Shaping an antibody interface against an HMA domain

The target is a Neisseriaceae protein containing an HMA (heavy-metal-associated) domain, and the binder is an antibody Fv.

Target sequence: MSQSKMTITGLSNKADADKVAENTASVVGVKFVNVNYEQGFAIITHGDDFDAEAFKAAVNNLGFTAA

Starting design: VH: QVQLPESGPRLVKPSETLSLTCSVSGESVNSKRVFWTWIRQHPGKGLEWIGNILDPENIDYSPSLKTRLTISIDTSKNQFYLRLNSATAADTAVYYCARHGFEPDSSSYQPVGIAVWGQGTTVTVSS VL: DIVMTQSPLSLPVTPGEPASISCRSSQSLLKGGLVPALDWYLQKPGQSPQLLIYLVDLRASGVPDRFSGSGSGTYFTLKISRVEAEDVGVYYCMQSSSDAPTFGQGTKVEIK

Modelled complex:
Amino acid sequence: MSQSKMTITGLSNKADADKVAENTASVVGVKFVNVNYEQGFAIITHGDDFDAEAFKAAVNNLGFTAA
Amino acid sequence: QVQLPESGPRLVKPSETLSLTCSVSGESVNSKRVFWTWIRQHPGKGLEWIGNILDPENIDYSPSLKTRLTISIDTSKNQFYLRLNSATAADTAVYYCARHGFEPDSSSYQPVGIAVWGQGTTVTVSS
Amino acid sequence: DIVMTQSPLSLPVTPGEPASISCRSSQSLLKGGLVPALDWYLQKPGQSPQLLIYLVDLRASGVPDRFSGSGSGTYFTLKISRVEAEDVGVYYCMQSSSDAPTFGQGTKVEIK
């Protein structure tokens, strides 16, 4: 298992952070997601099978920007 | 502050099981934010990662030790464990438990690697 | 397994001079464009290892700014801008970008 950091722009409050965490939890390889809306990133705990592009797509579909 | 004292027998006979406990204070082992990690260092040698545990369903083992190795966690005691079966003299080392992951303070959320280490315990495997 | 190879293995230094240690991975640590989980640790004589640098170039809390990290893909470097006597010990790189983290073999830094 590894931890990766992903920048997310467009987060304004805890509800946005919770929405990201809830909607990315089922992405392949994701074990846990911690979102910091104040600094604009997620910390993803994941395995070697982590689908980073699917994670970014899930964030983008919520109206935020994942990099 | 998070502390990680290691404990267990310092002398293990060949073919017996090497068993160590890491007692965690200052944080729950069930935080889901970190990997609880075992690392060893043979006399005069470098560091060797042994394995880590997030929870009972998410455990990684070193491929070279996997067939003899069990890592487990007890959330009620706030401890995690190392068991290495069929010990040989090649298992003589200093054993560290460690905390791998981001800071416990939620304001930072940085994946800082292994910032907290136990003091290490020497285990000798000998007749 | 990802093999981490450090160079040099032994580094005699003069206080006040710069020092550089490299670490090369047997395969790229880039996964999906994510920042590699490449760390540097110092083990001073008789002590547990301590974290110096994480995520390639970020200094851990309390680490002096004379330490810096850089690199990408398969090649990573730790630099000490001006070596001090307290910097002696064994330096290790570690990758944790995979399910099986691995350390480099270590670089012993000592005063010549």
């Amino acid at each position: 298992m590894s931890q990766s950091k992903m920048t997310i722009t467009g987060l304004s409050n805890k509800a946005d952070a919770d929405k990201v965490a809830e909607n990315t939890a089922s992405v392949v390889g994701v074990k846990f997601v911690n979102v910091n809306y104040e600094q604009g990133f997620a910390i993803i705990t994941h395995g070697d099978d982590f689908d980073a592009e699917a994670f970014k797509a899930a964030v983008n579909n919520l109206g935020f920007t994942a990099a | 502050q998070v502390q990680l004292p290691e404990s267990g027998p310092r002398l293990v006979k060949p073919s017996e099981t090497l068993s160590l406990t890491c007692s965690v204070s200052g944080e729950s082992v069930n935080s889901k934010r970190v990997f609880w990690t075992w690392i060893r260092q043979h006399p005069g040698k470098g560091l060797e990662w042994i394995g880590n545990i997030l929870d009972p369903e998410n455990i990684d083992y070193s491929p070279s030790l996997k067939t003899r190795l069990t890592i487990s966690i007890d959330t009620s005691k706030n401890q995690f464990y190392l068991r290495l079966n069929s010990a040989t003299a090649a298992d003589t080392a200093v054993y560290y438990c460690a905390r791998h992951g981001f800071e416990p303070d939620s304001s930072s959320y940085q994946p800082v690697g292994i910032a907290v280490w136990g003091q290490g315990t020497t285990v000798t495997v000998s007749s | 397994d990802i093999v981490m190879t450090q160079s040099p293995l032994s580094l005699p230094v003069t206080p006040g001079e710069p020092a550089s240690i490299s670490c090369r991975s047997s395969q790229s640590l880039l996964k999906g464009g994510l920042v590699p989980a490449l760390d540097w640790y110092l083990q001073k004589p008789g002590q547990s290892p301590q974290l110096l640098i994480y995520l390639v170039d970020l200094r851990a809390s309390g680490v002096p700014d004379r330490f810096s990290g850089s690199g990408s893909g398969t090649y990573f470097t730790l630099k000490i801008s001006r070596v001090e006597a307290e910097d002696v010990g064994v330096y290790y790189c570690m990758q944790s970008s995979s399910d099986a983290p691995t350390f480099g073999q270590g670089t012993k830094v000592e005063i010549k």

The site spans strand residues Ser2 to Met6, Lys31, Phe32, Asn34 and Ile43 to His46, with nearby loops and part of a helix. Binder residues are marked VH or VL and numbered sequentially along each chain; unmarked residues are the target's. All structures and binding outcomes come from prediction rather than measurement. Each candidate is built on, and compared with, the reference, the best design so far.

We begin with VH p.Pro111Asn in CDR-H3, where proline rests on Ile43. Predicted binding is improved, and this becomes the reference. Asparagine finds no steady partner, but VH Leu54 gains Lys31 and VL Leu55 gains Lys5. Removing the rigid proline may let neighbouring loops settle.

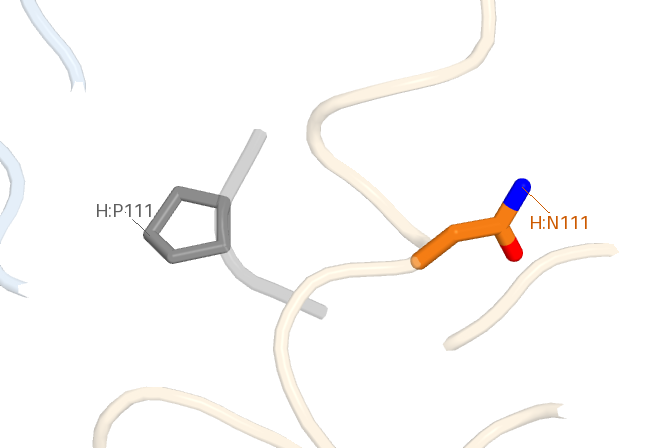
VH p.Pro111Asn, with old side chain gray and new orange; target residues, blue in close-ups, are too distant to appear. These views use one predicted model apiece and draw its polar contacts as dashes; the text counts only contacts that most of the models share.

VH p.Leu54Phe changes a CDR-H2 leucine lying against Met1, Lys31 and Phe32. The candidate ranks lower. Phenylalanine touches Met1 and Thr45 instead, and VL Asp99 leaves Gly47, suggesting that the ring fits less well than leucine.

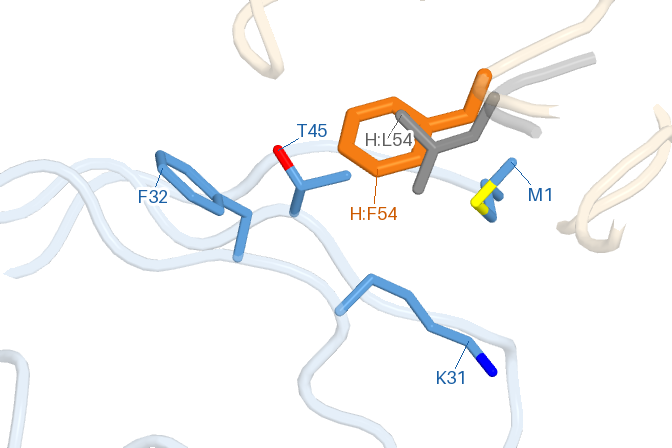
VH p.Leu54Phe with Met1, Lys31, Phe32 and Thr45.

VH p.Leu54Phe is then paired with VL p.Ser96Ala, at a CDR-L3 serine making a backbone hydrogen bond with Ser2. Predicted binding is reduced. VL Ala96 pairs backbones with Gln3, VH Phe54 keeps only Phe32, and VH Asn58 loses Lys31. Alanine does not rescue the phenylalanine edit.

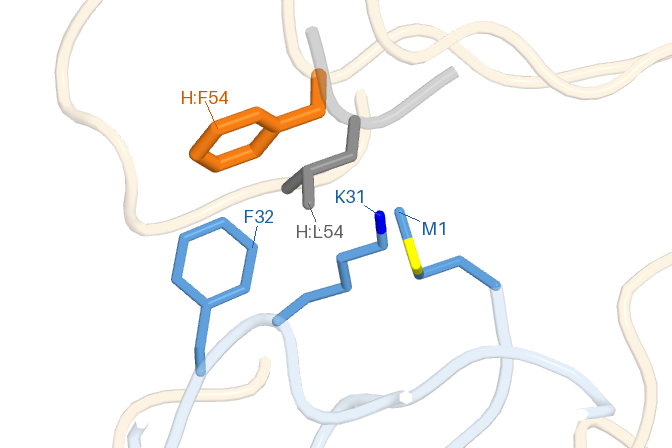
VH p.Leu54Phe with Met1, Lys31 and Phe32.

VL p.Ser98Arg replaces a CDR-L3 serine that grazes Met1 and Asp48. The modelled interaction gets much weaker. Arginine forms no salt bridge with Asp48, and adjacent VL Asp99 loses hydrogen bonds to the Met1 and Asp48 backbones. Serine probably supports the loop's shape.

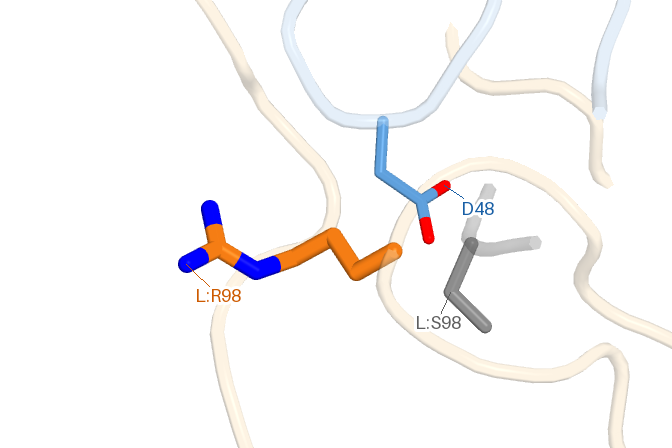
VL p.Ser98Arg near Asp48.

One candidate combines VH p.Phe35Trp, VH p.Asp60Glu, VL p.Ser98Ile and VL p.Asp99Ser. VH Phe35, in CDR-H1, covers Met1, Gln3 and Thr45; VH Asp60 bonds to the Met1 backbone; the VL pair meets Met1, Gly47 and Asp48. It ranks far lower. The binder shifts, both new VH residues hold just Met1, and both VL replacements disengage. Losing the CDR-L3 grip is a plausible contributor.

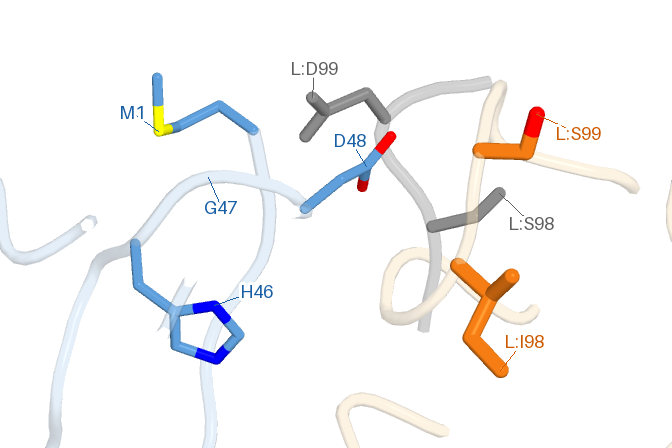
VL p.Asp99Ser and p.Ser98Ile with Met1, His46, Gly47 and Asp48.

VH p.Asn58Tyr alters a CDR-H2 asparagine that hydrogen-bonds to Lys31 and leans on it. The edit is predicted to be damaging. Tyrosine turns to Met1, while VH Leu54 loses Met1 and Phe32. A compact polar group seems better suited to the lysine.

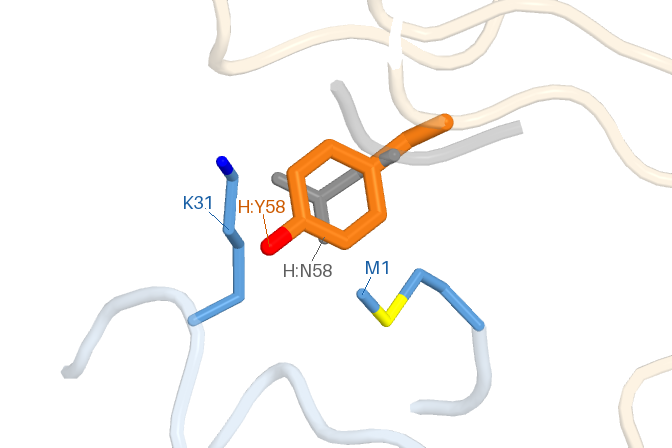
VH p.Asn58Tyr with Met1 and Lys31.

Next, VH p.Leu54Phe and p.Asn58Gln, both facing Lys31, join VH p.Phe102Asn and VL p.Gly32Glu. VH Phe102, in CDR-H3, contacts Gln3, Asn34 and Ile43; VL Gly32, in CDR-L1, has a backbone bond with Lys56. This is a much poorer predicted binder. VH Asn102 hydrogen-bonds to Asn34 and Thr45, but the edited CDR-H2 residues largely let go. VL Glu32 also approaches Glu53, where repulsion may add a cost.

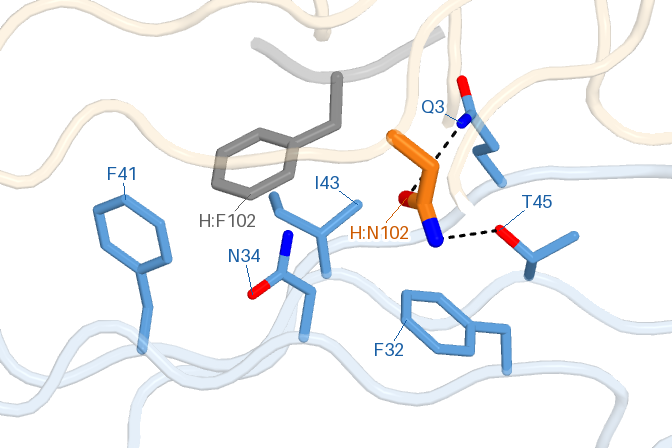
VH p.Phe102Asn with Gln3, Phe32, Asn34, Ile43 and Thr45.

Consider VH p.Asn58Arg and p.Tyr109Phe with VL p.Ser96Asp and p.Ser98Gly. These replace the partners of Lys31 and Ser2, the serine near Asp48, and a CDR-H3 tyrosine brushing Lys5, Asn36 and Phe41. Predicted binding is greatly reduced. VH Phe109 settles on Asn36 and Phe41, but the binder moves and both VL replacements make little or no contact. VH Arg58 sits near Lys31, probably an unfavourable meeting of positive charges.

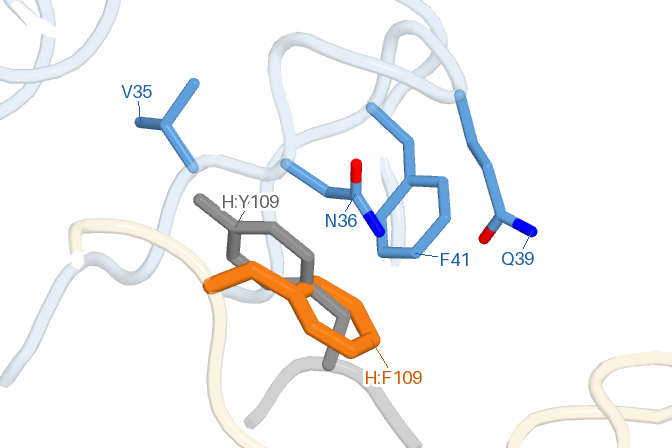
VH p.Tyr109Phe with Val35, Asn36, Gln39 and Phe41.

VH p.Ile53Phe, p.Leu54Asp and p.Ser106Arg accompany VL p.Leu34Phe. VH Ile53 skims Met1, VH Leu54 covers Met1, Lys31 and Phe32, VH Ser106 is free, and VL Leu34, in CDR-L1, touches Ser4, Phe50 and Ala52. The candidate ranks lower. VH Asp54 forms a salt bridge with Lys31, and VL Phe34 extends to Met6, Ile44, Phe55 and Lys56. However, the binder repositions and VH Asn58 and VH Asp60 lose their hydrogen bonds, which may outweigh those gains.

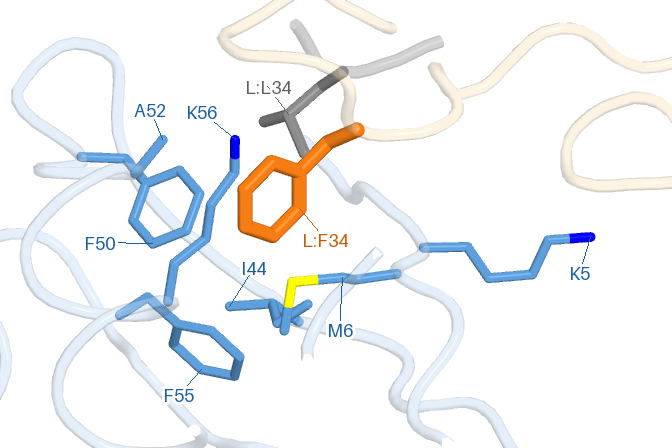
VL p.Leu34Phe with Met6, Ile44, Phe50, Ala52, Phe55 and Lys56.

Another set is VH p.Asn58Gly and p.Tyr109Ser with VL p.Ser97Asp and p.Asp99Gly. It removes the Lys31 partner, the tyrosine near Phe41, a serine grazing Ser2 and Asp48, and the aspartate holding Met1, Gly47 and Asp48. The modelled interaction gets far weaker. The binder shifts, and of the new residues only VL Asp97 engages, through a backbone bond with Ser2. Stripping polar anchors from both chains likely matters.

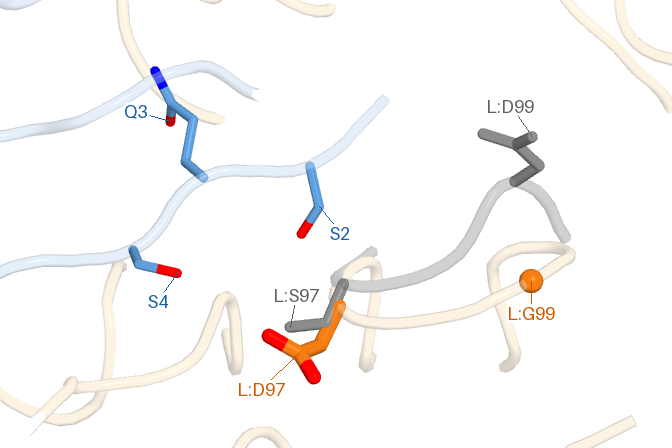
VL p.Asp99Gly and p.Ser97Asp with Ser2, Gln3 and Ser4.

VH p.Arg33Lys, at a CDR-H1 arginine with a backbone bond to Gln3, comes with VL p.Ser98Leu beside Met1 and Asp48. The pair is predicted to be severely damaging. Neither replacement holds the target, and VH Leu54 loses its patch as the binder moves. Either edit could be responsible.

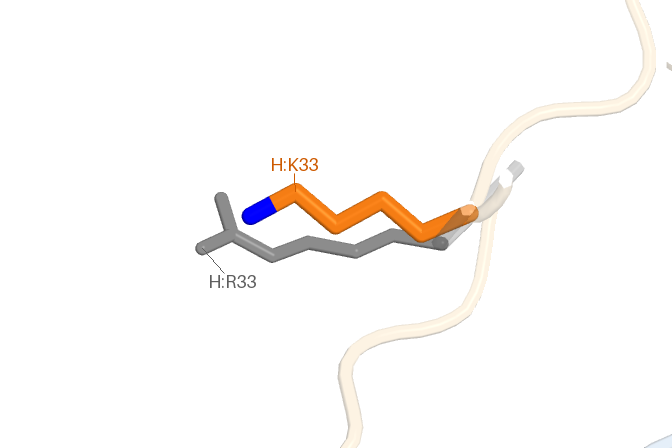
VH p.Arg33Lys, with no target residue close enough to draw.

Within CDR-H3, VH p.Tyr109Asn and p.Val112Tyr change the tyrosine near Phe41 and a valine against Gln3 and Ile43. The candidate ranks much lower. VH Asn109 is unengaged, VH Tyr112 keeps only Ile43, and CDR-H2 loses packing on Lys31 and Phe32. The larger ring may displace the binder.

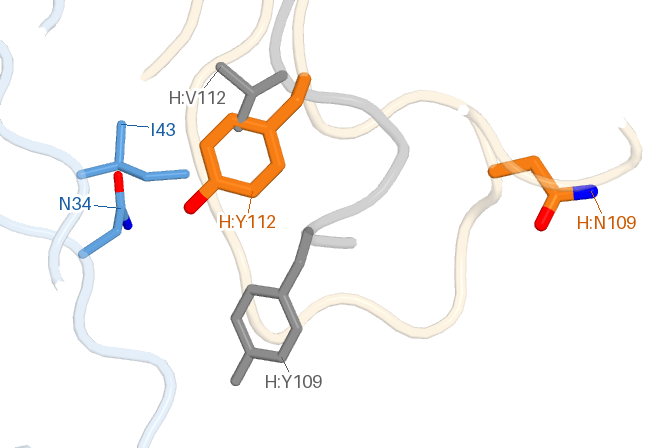
VH p.Val112Tyr and p.Tyr109Asn with Asn34 and Ile43.

VH p.Arg33Lys returns with VH p.Asp60Thr, changing the residues bonded to Gln3 and Met1 respectively. Predicted binding is sharply reduced. Lysine moves to Phe32, threonine only skims Met1, and CDR-H2 packing on Lys31 disappears. The lost hydrogen bonds offer a likely explanation, though neither edit is isolated.

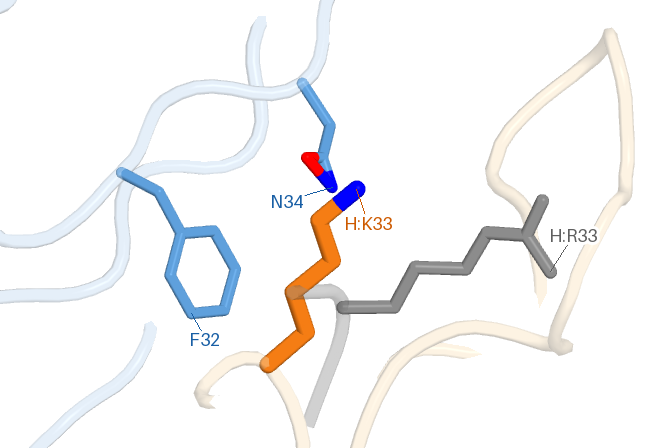
VH p.Arg33Lys with Phe32 and Asn34.

VH p.Asn52Leu, at a CDR-H2 residue scarcely reaching Met1, is combined with VL p.Leu34Thr, at the leucine on Ser4, Phe50 and Ala52. The result is a far poorer predicted binder. VH Leu52 remains marginal, and threonine retains only Ser4, perhaps being too short and polar for this hydrophobic patch.

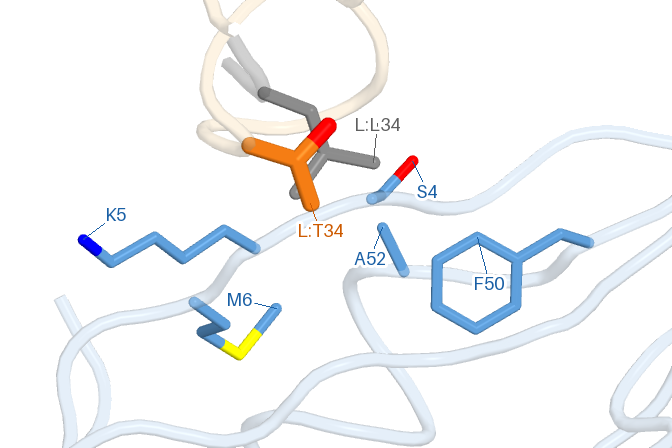
VL p.Leu34Thr with Ser4, Met6, Phe50 and Ala52.

VH p.Lys32Arg and p.Tyr109Gly replace a CDR-H1 lysine grazing Phe32 and Asn34 and the tyrosine brushing Lys5, Asn36 and Phe41. The modelled interaction gets stronger, and both edits enter the reference. Arginine lies on Phe32 and hydrogen-bonds to the Lys31 backbone and Asn34, while glycine touches nothing steadily. The broad guanidinium group may help, but credit cannot be divided. The tyrosine appears dispensable here.

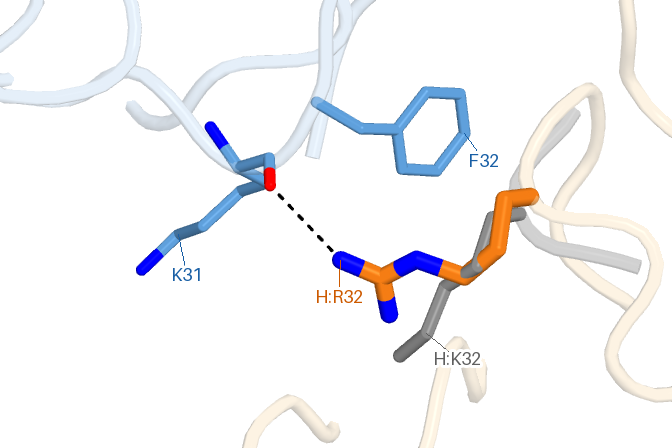
VH p.Lys32Arg with Lys31 and Phe32.

VH p.Phe35Tyr is tried with VL p.Val35Thr, p.Ser96Ala and p.Pro101Asn. VH Phe35 covers Met1, Gln3 and Thr45, VL Ser96 bonds to Ser2, and the valine and proline lack steady partners. The set is predicted to be advantageous and is carried forward. VL Thr35 and VL Ala96 pair backbones with Lys5 and Gln3, and VL Asn101 bonds to the Met1 backbone. The binder shifts: VH Tyr35 keeps only Met1, VH His100 gains Met1 and Gln3, and VH Arg32 loses its contacts. Better pairing along the target's first strand may explain the gain, although the Lys5 and Gln3 pairings also occur separately in lower-ranked candidates.

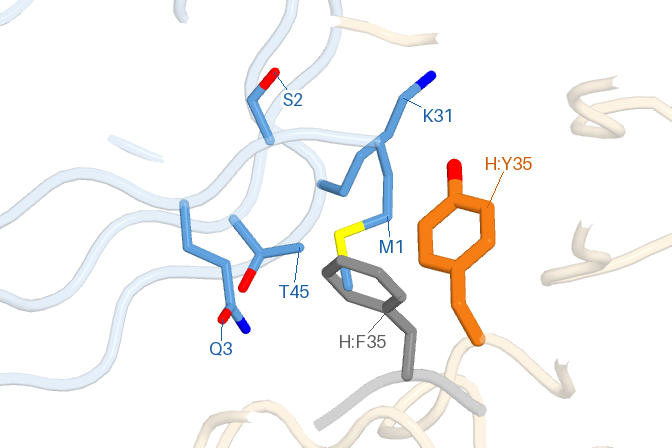
VH p.Phe35Tyr with Met1, Ser2, Gln3, Lys31 and Thr45.

VH p.Tyr35Val and VL p.Leu58Met change the ring on Met1 and a CDR-L2 leucine just reaching Lys5. The candidate ranks lower. Both contacts persist and CDR-H2 gains packing, but VH His100 loses Met1 and VH Gly101 loses its bond to Gln3. The ring may help position CDR-H3.

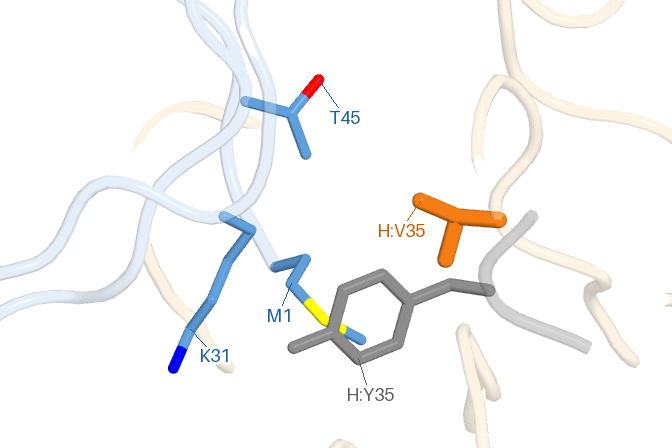
VH p.Tyr35Val with Met1, Lys31 and Thr45.

The best design carries VH p.Lys32Arg, p.Phe35Tyr, p.Tyr109Gly and p.Pro111Asn with VL p.Val35Thr, p.Ser96Ala and p.Pro101Asn. It ranks far higher than the start, and its interface is predicted with confidence.

Final design: VH: QVQLPESGPRLVKPSETLSLTCSVSGESVNSRRVYWTWIRQHPGKGLEWIGNILDPENIDYSPSLKTRLTISIDTSKNQFYLRLNSATAADTAVYYCARHGFEPDSSSGQNVGIAVWGQGTTVTVSS VL: DIVMTQSPLSLPVTPGEPASISCRSSQSLLKGGLTPALDWYLQKPGQSPQLLIYLVDLRASGVPDRFSGSGSGTYFTLKISRVEAEDVGVYYCMQASSDANTFGQGTKVEIK

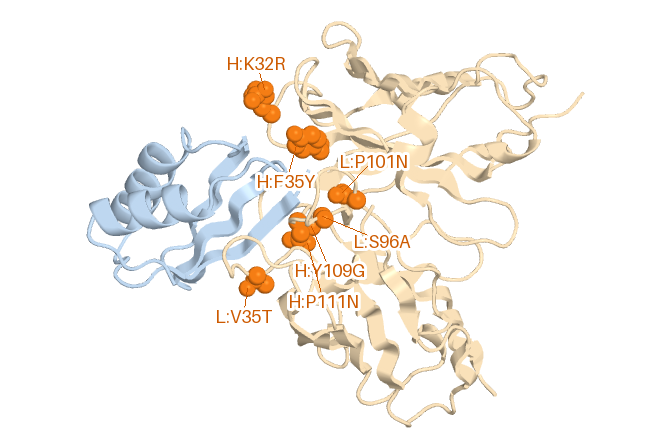
The final complex, target pale blue and binder pale orange, with changed side chains as orange spheres.

The predictions favor a binder that grips the target's first strand and N-terminus. VL Thr35, VL Ala37 and VL Ala96 pair backbones with Lys5 and Gln3, while polar VH Asp60, VL Asp99 and VL Asn101 hold the Met1 backbone. VH Tyr35 and VH His100 supply rings against Met1. Hydrophobic side chains suit the flanks: VL Leu34 on Met6 and Phe50, VH Phe102 on Phe32, and VH Val112 on Ile43. Opposite charges pair VL Lys31 with Asp48 and VL Asp57 with Lys5, and compact VH Asn58 suits target Lys31.

The predictions also favor keeping VL Ser98 and avoiding aromatic rings at VH 54 and VH 58. With less certainty, since these edits come in groups, they argue against replacing VH Arg33 or VL Asp99, shortening VL Leu34, or placing like charges beside Lys31 or Glu53.